A nanobody against a bacterial heavy-metal-associated domain

An alanine-rich helix flanked by glutamates and loops poses an awkward chemical problem: its small side chains offer little surface to bury, and the nearby charges are costly to strip of water. This was the site presented to a 123-residue nanobody by a bacterial heavy-metal-associated domain-containing protein.

Target sequence: MNPLHTTALQVEGMTCGSCVRHVENALRALPGVHSVDVRLRERTALVRHELPSAPAEALLAALAAEGYPASLEPGS

Starting nanobody: EVQLVESGGGLVKPGGSLRLSCAASGFTISTSLMAWFRQAPGKEREFVSAIVRYGGAFYARSVKGRFTISRDNAKNSLYLQMNSLRAEDTAVYYCAALRDIEYYSLNLEDFYWGQGTLVTVSS

The structures and the effect of every mutation were predicted by computation, not measured. Each mutant was compared with the parent, meaning the best design up to that point. Numbering is sequential along each chain and follows no antibody scheme.

Mutant 1. L33K put a charge in CDR1 of the starting design, which had no reliable docked position and so no assignable contacts. The mutation was predicted to reduce affinity. The mutant could not be placed reliably either, leaving no structural explanation.

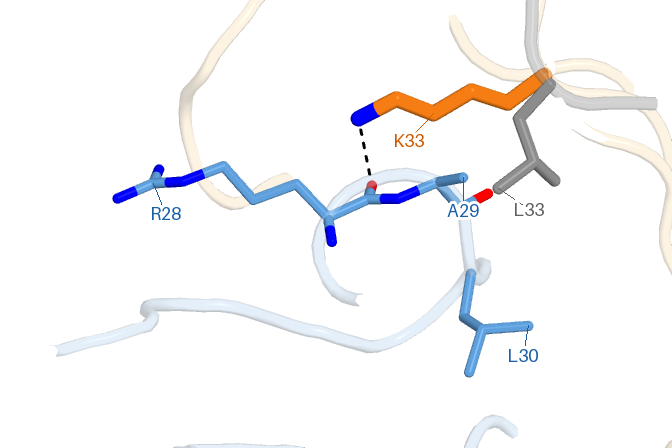
L33K near target R28, A29 and L30, with the parent overlaid on the new pose (old side chain gray, new orange, target residues blue). Each close-up shows one of several predicted models, with close polar atoms joined by dashes; the text counts only contacts that most of the models share.

Mutant 2. S105T added a methyl group to a CDR3 serine whose partners were likewise undefined. Introducing it lowered predicted binding. The binding mode remained uncertain, so contacts could not say why.

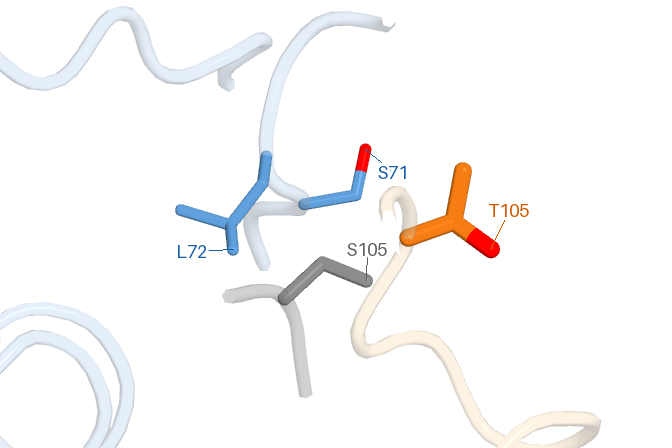
S105T near target S71 and L72, with the parent overlaid on the new pose.

Mutant 3. Y104P replaced a CDR3 tyrosine, also without assignable contacts, with proline. Its modelled affinity came out ahead, and it became the parent. The complex now had a defined pose, with P104 against target L72. Proline restricts the backbone and may have held the loop in a shape suited to docking.

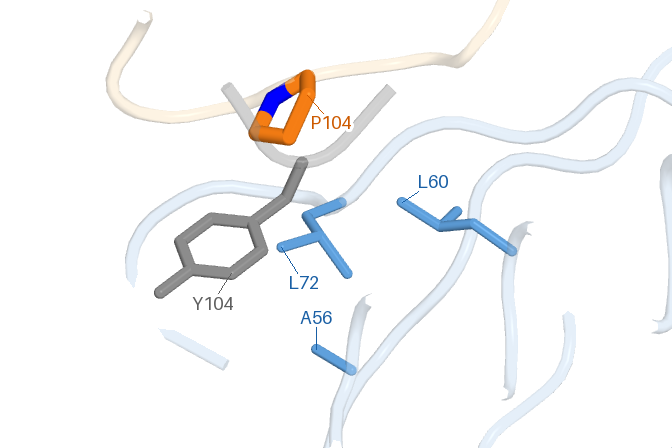
Y104P with target A56, L60 and L72.

Mutant 4. V52I lengthened a CDR2 side chain that rested on target E57. This was a strongly affinity-enhancing change in the prediction, and it was kept. I52 reached both E57 and A58 on the target helix, while binder L106 gained a main-chain hydrogen bond to target A70. The extra carbon probably improved the fit enough to seat CDR3 as well.

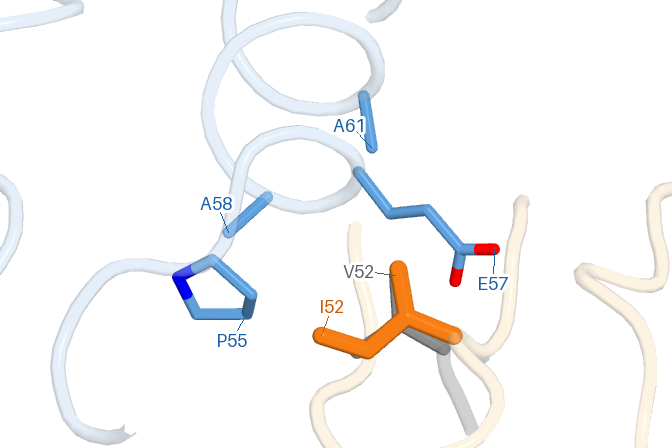
V52I with target P55, E57, A58 and A61.

Mutant 5. L106M altered the CDR3 leucine that lay against target L60 and bonded to the A70 backbone. It left predicted binding about the same, and leucine stayed. Methionine preserved both interactions and also reached target A64 and P69, though the cost of ordering a more flexible chain may have offset the added packing.

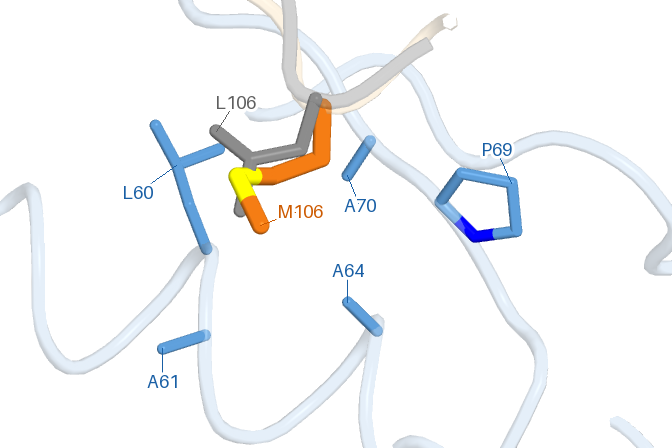
L106M with target L60, A64, P69 and A70.

Mutant 6. S105Y put a large aromatic in CDR3 where serine had touched target S71. Its computed affinity fell far behind the parent's. Tyrosine contacted target E12, A70 and S71, and the neighbouring binder backbone gained hydrogen bonds to S71. However, the main-chain bonds from binder P104 to target L72 and from binder L106 to target A70 both disappeared. The ring seemingly pushed the loop out of register.

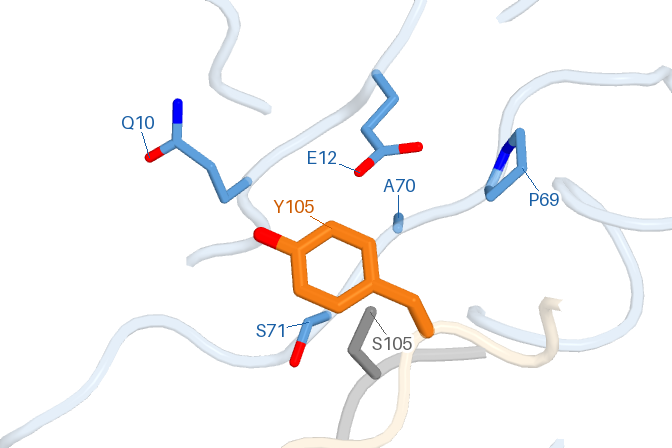
S105Y with target E12, P69, A70 and S71.

Mutant 7. I52F placed a ring where the CDR2 isoleucine met target E57 and A58. The mutation was predicted to reduce affinity sharply. No dependable pose remained, suggesting that phenylalanine was too bulky for the space against the helix.

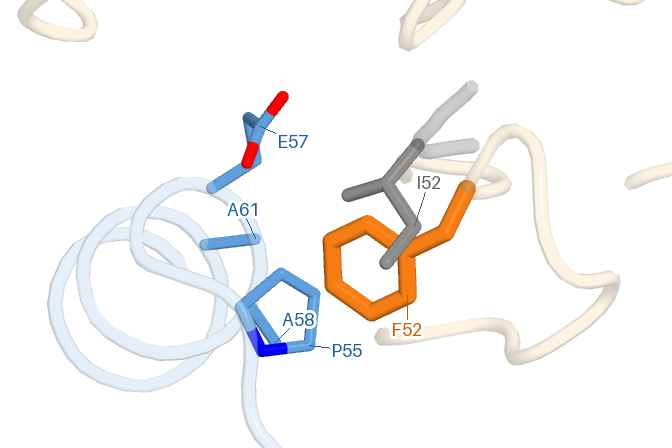
I52F with target P55, E57, A58 and A61.

Mutant 8. E102D shortened a CDR3 glutamate that only grazed target L72. Introducing it greatly lowered modelled binding. Aspartate had no persistent target contact, binder Y103 left target L72, and binder L106 picked up target A64. These small shifts did not explain so large a loss, although the shorter acid may have supported the loop's shape less well.

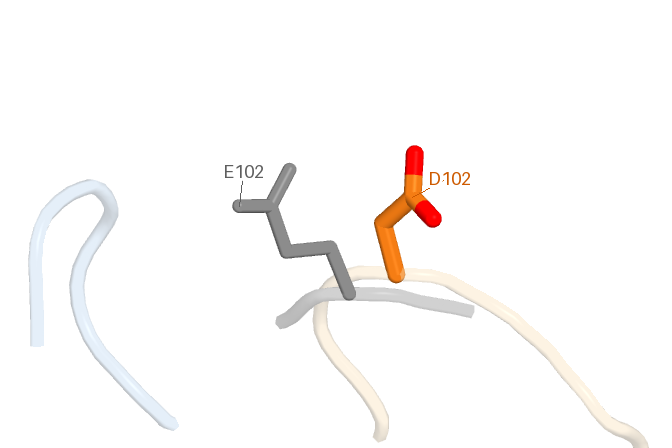
E102D, with no target residue near enough to be drawn.

Mutant 9. L106I moved the branch point of the CDR3 side chain lying on target L60. Its predicted affinity came out behind the parent's. Isoleucine kept L60 and the bond to target A70 and added A64, but binder Y103 lost target L72 and E73. Branching next to the backbone may have strained the loop.

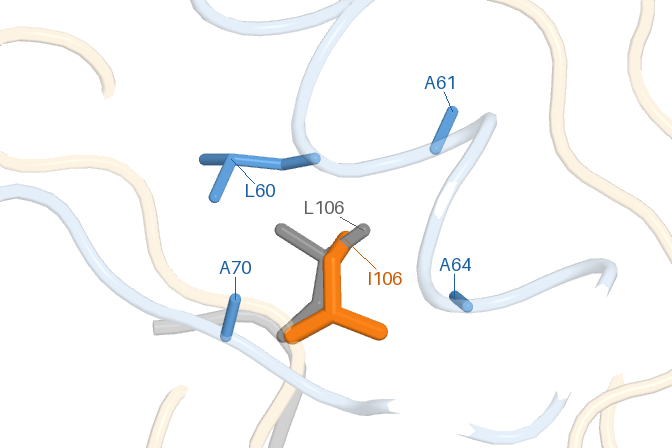
L106I with target L60, A61, A64 and A70.

Mutant 10. I52T set a smaller, polar residue at the CDR2 contact with target E57 and A58. The change was computed to be strongly affinity-reducing. Threonine still touched both residues, but the main-chain bond between binder L106 and target A70 was gone. Seating the binder apparently depended on enough nonpolar bulk here.

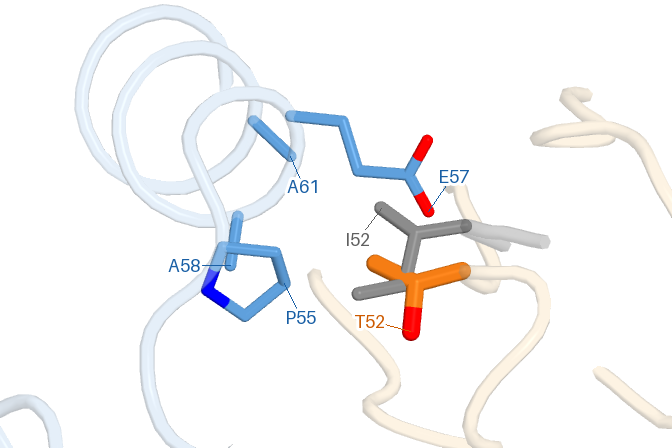
I52T with target P55, E57, A58 and A61.

Mutant 11. Y54D exchanged a CDR2 tyrosine resting on target P55 for a small acid. It raised predicted binding and was carried forward. Aspartate only brushed target P55 and E57, and binder L33 lost its contact with E57. The contacts did not explain the gain, especially with two acids close together, but the ring may have fitted awkwardly at this edge.

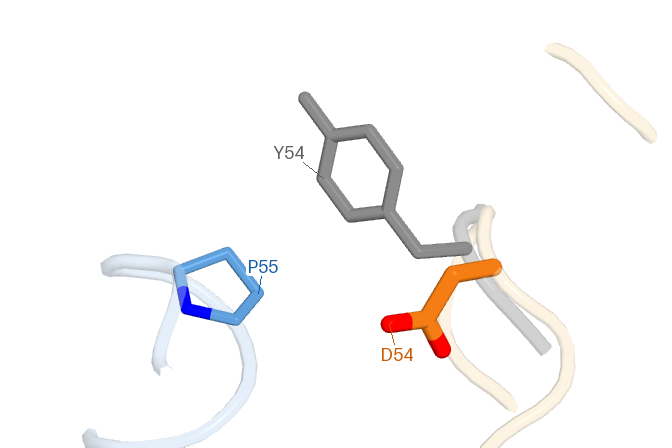
Y54D beside target P55.

Mutant 12. L106M was made again, now alongside D54, with the leucine still on target L60 and bonded to A70. Its expected affinity came out about even, and the parent was unchanged. Methionine again kept those interactions and added target A64 and P69, so wider contact brought no evident benefit in either background.

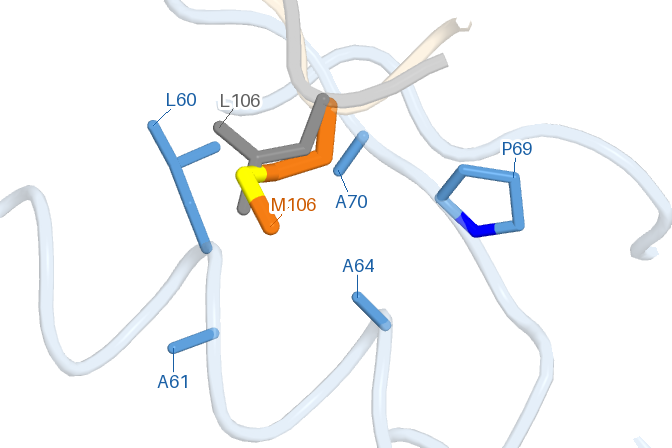
L106M in the D54 background, with target L60, A64, P69 and A70.

Mutant 13. D54F returned a ring to the CDR2 position where aspartate lightly touched target P55 and E57. This was an affinity-reducing change in the model. Phenylalanine lay on P55, and binder L33 regained target E57, much as with tyrosine. Both aromatics thus trailed aspartate, which suggested that a small polar group suited this position better.

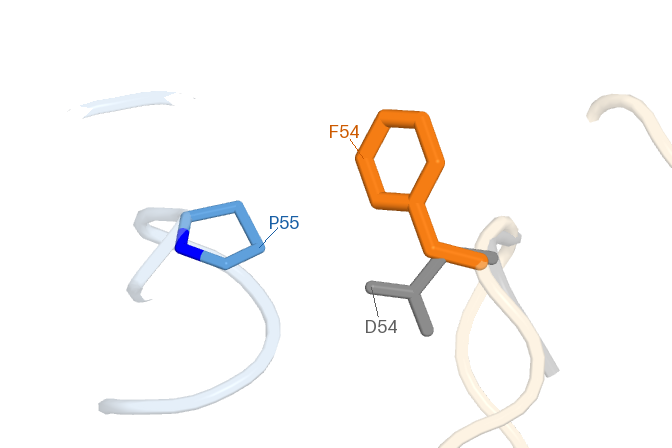
D54F beside target P55.

Mutant 14. I52A cut the CDR2 side chain on target E57 and A58 back to a methyl. Introducing it lowered predicted binding steeply. Alanine retained only A58. Although binder L33 gained contact with target E57, binder R53 lost its packing and backbone hydrogen bond there, and binder L106 lost its bond to target A70. Underfilling this one position appeared to loosen both loops.

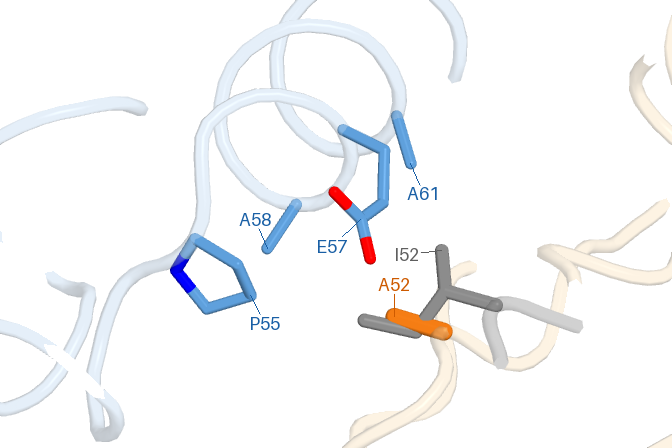
I52A with target P55, E57, A58 and A61.

Mutant 15. Y103N removed a CDR3 ring that lay across target L72, E73 and P74. Its computed affinity came out ahead, making it the new parent. Asparagine made no lasting target contact, but binder P104 now reached target L60. Losing the ring may have let the proline settle closer to the helix.

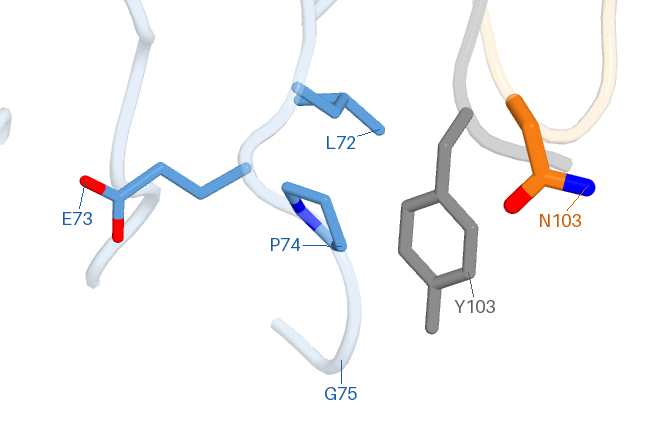
Y103N with target L72, E73, P74 and G75.

Mutant 16. F58V shrank the CDR2 phenylalanine that covered target L30, A58, A61 and A62. The mutation was predicted to weaken affinity severely. The nanobody could no longer be placed with confidence. Alanines leave a flat, nonpolar surface that a ring can cover, and valine was probably too short to span it.

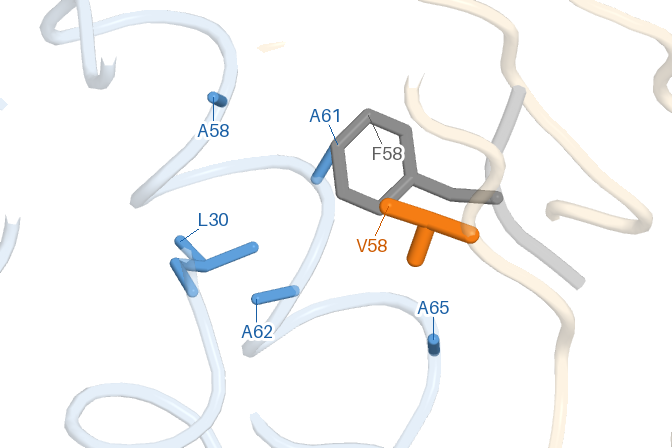
F58V with target L30, A58, A61 and A62.

Mutant 17. L106V shortened the CDR3 leucine, which by now touched target L60 and A61. It lowered modelled binding by a large margin. Valine kept L60 and the bond to target A70 but traded A61 for A64. As with isoleucine, a branch beside the backbone seemed unwelcome, and the shorter reach probably added to the cost.

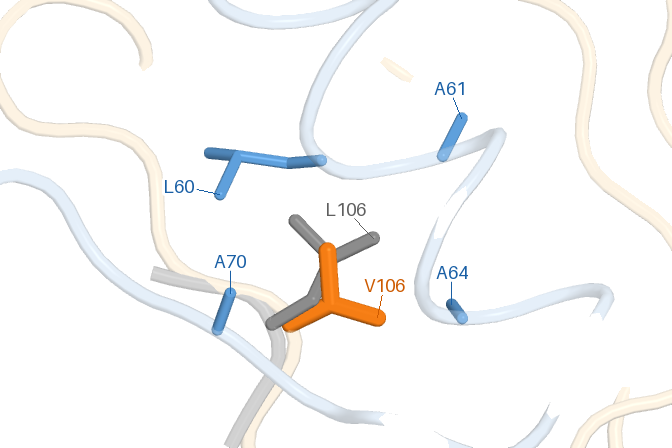
L106V with target L60, A61, A64 and A70.

Mutant 18. N107L put a hydrophobic residue in place of a CDR3 asparagine that skimmed target E12, P69, A70 and S71. Its predicted affinity was roughly level with the parent's, and asparagine stayed. Leucine lay against E12 and P69, where any gain from covering a proline may have been cancelled by crowding a charge.

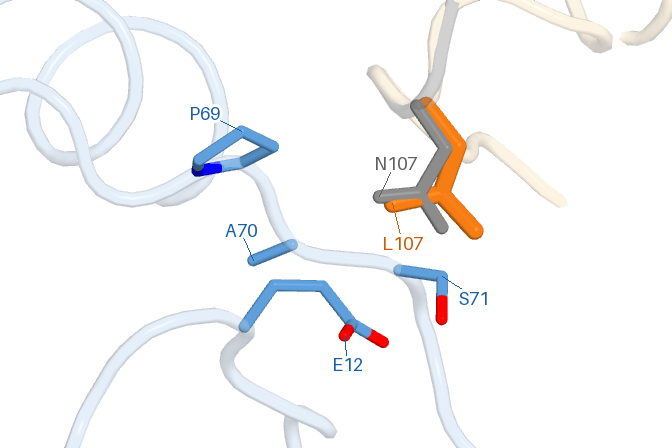
N107L with target E12, P69, A70 and S71.

Mutant 19. A50Q introduced a longer, polar side chain at a CDR2 alanine in glancing contact with target A61. The change was predicted to reduce affinity greatly and was not kept. No reliable pose survived, most likely because glutamine had no room between the nanobody and the helix.

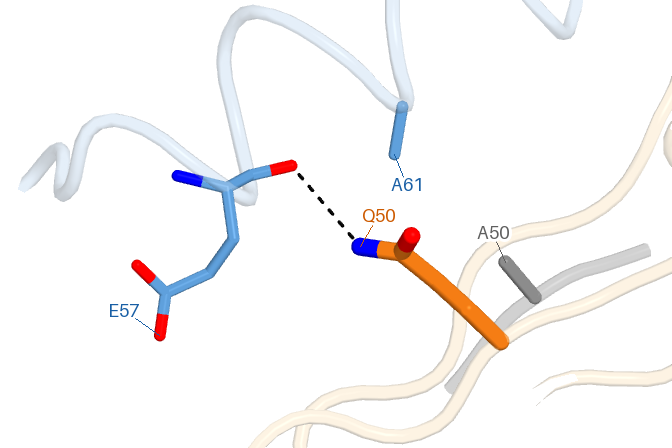
A50Q with target E57 and A61.

The best design was mutant 15, which carried V52I, Y54D, Y103N and Y104P. It had a confidently modelled interface and was predicted to bind far better than the start.

Final nanobody: EVQLVESGGGLVKPGGSLRLSCAASGFTISTSLMAWFRQAPGKEREFVSAIIRDGGAFYARSVKGRFTISRDNAKNSLYLQMNSLRAEDTAVYYCAALRDIENPSLNLEDFYWGQGTLVTVSS

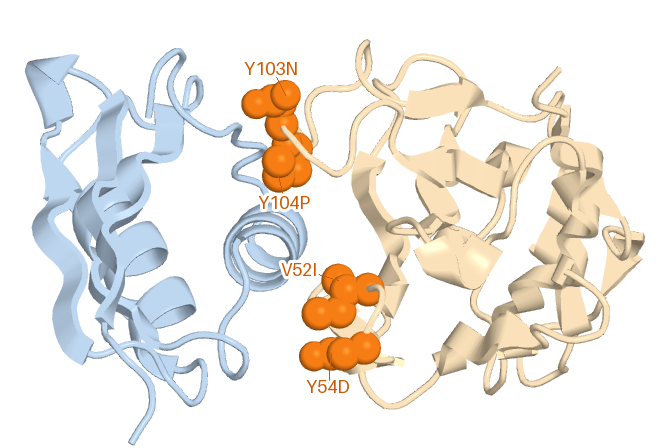
The final complex, with the target pale blue, the binder pale orange and side chains that differ from the start as orange spheres.

Along the target helix, the predictions favored closely sized nonpolar side chains: an aromatic at binder position 58 over target L30 and the alanines, isoleucine at 52 against target E57 and A58, and a small residue at 50. In the final model, binder framework F47 also covered target A64 and A65, while binder R53 and R61 formed salt bridges with target E57 and E66, respectively. Those three binder positions were not varied.

Along the adjoining target loop, the predictions favored main-chain pairing, from binder P104 to target L72 and from binder L106 to target A70. This went with serine at binder position 105 and leucine or methionine at 106. At the binder's margins, glutamate was preferred to aspartate at 102, and small polar residues to rings at 54 and 103. The changes to avoid were added bulk at 50 or 105, a smaller or aromatic residue at 52, loss of the ring at 58, and branching next to the backbone at 106.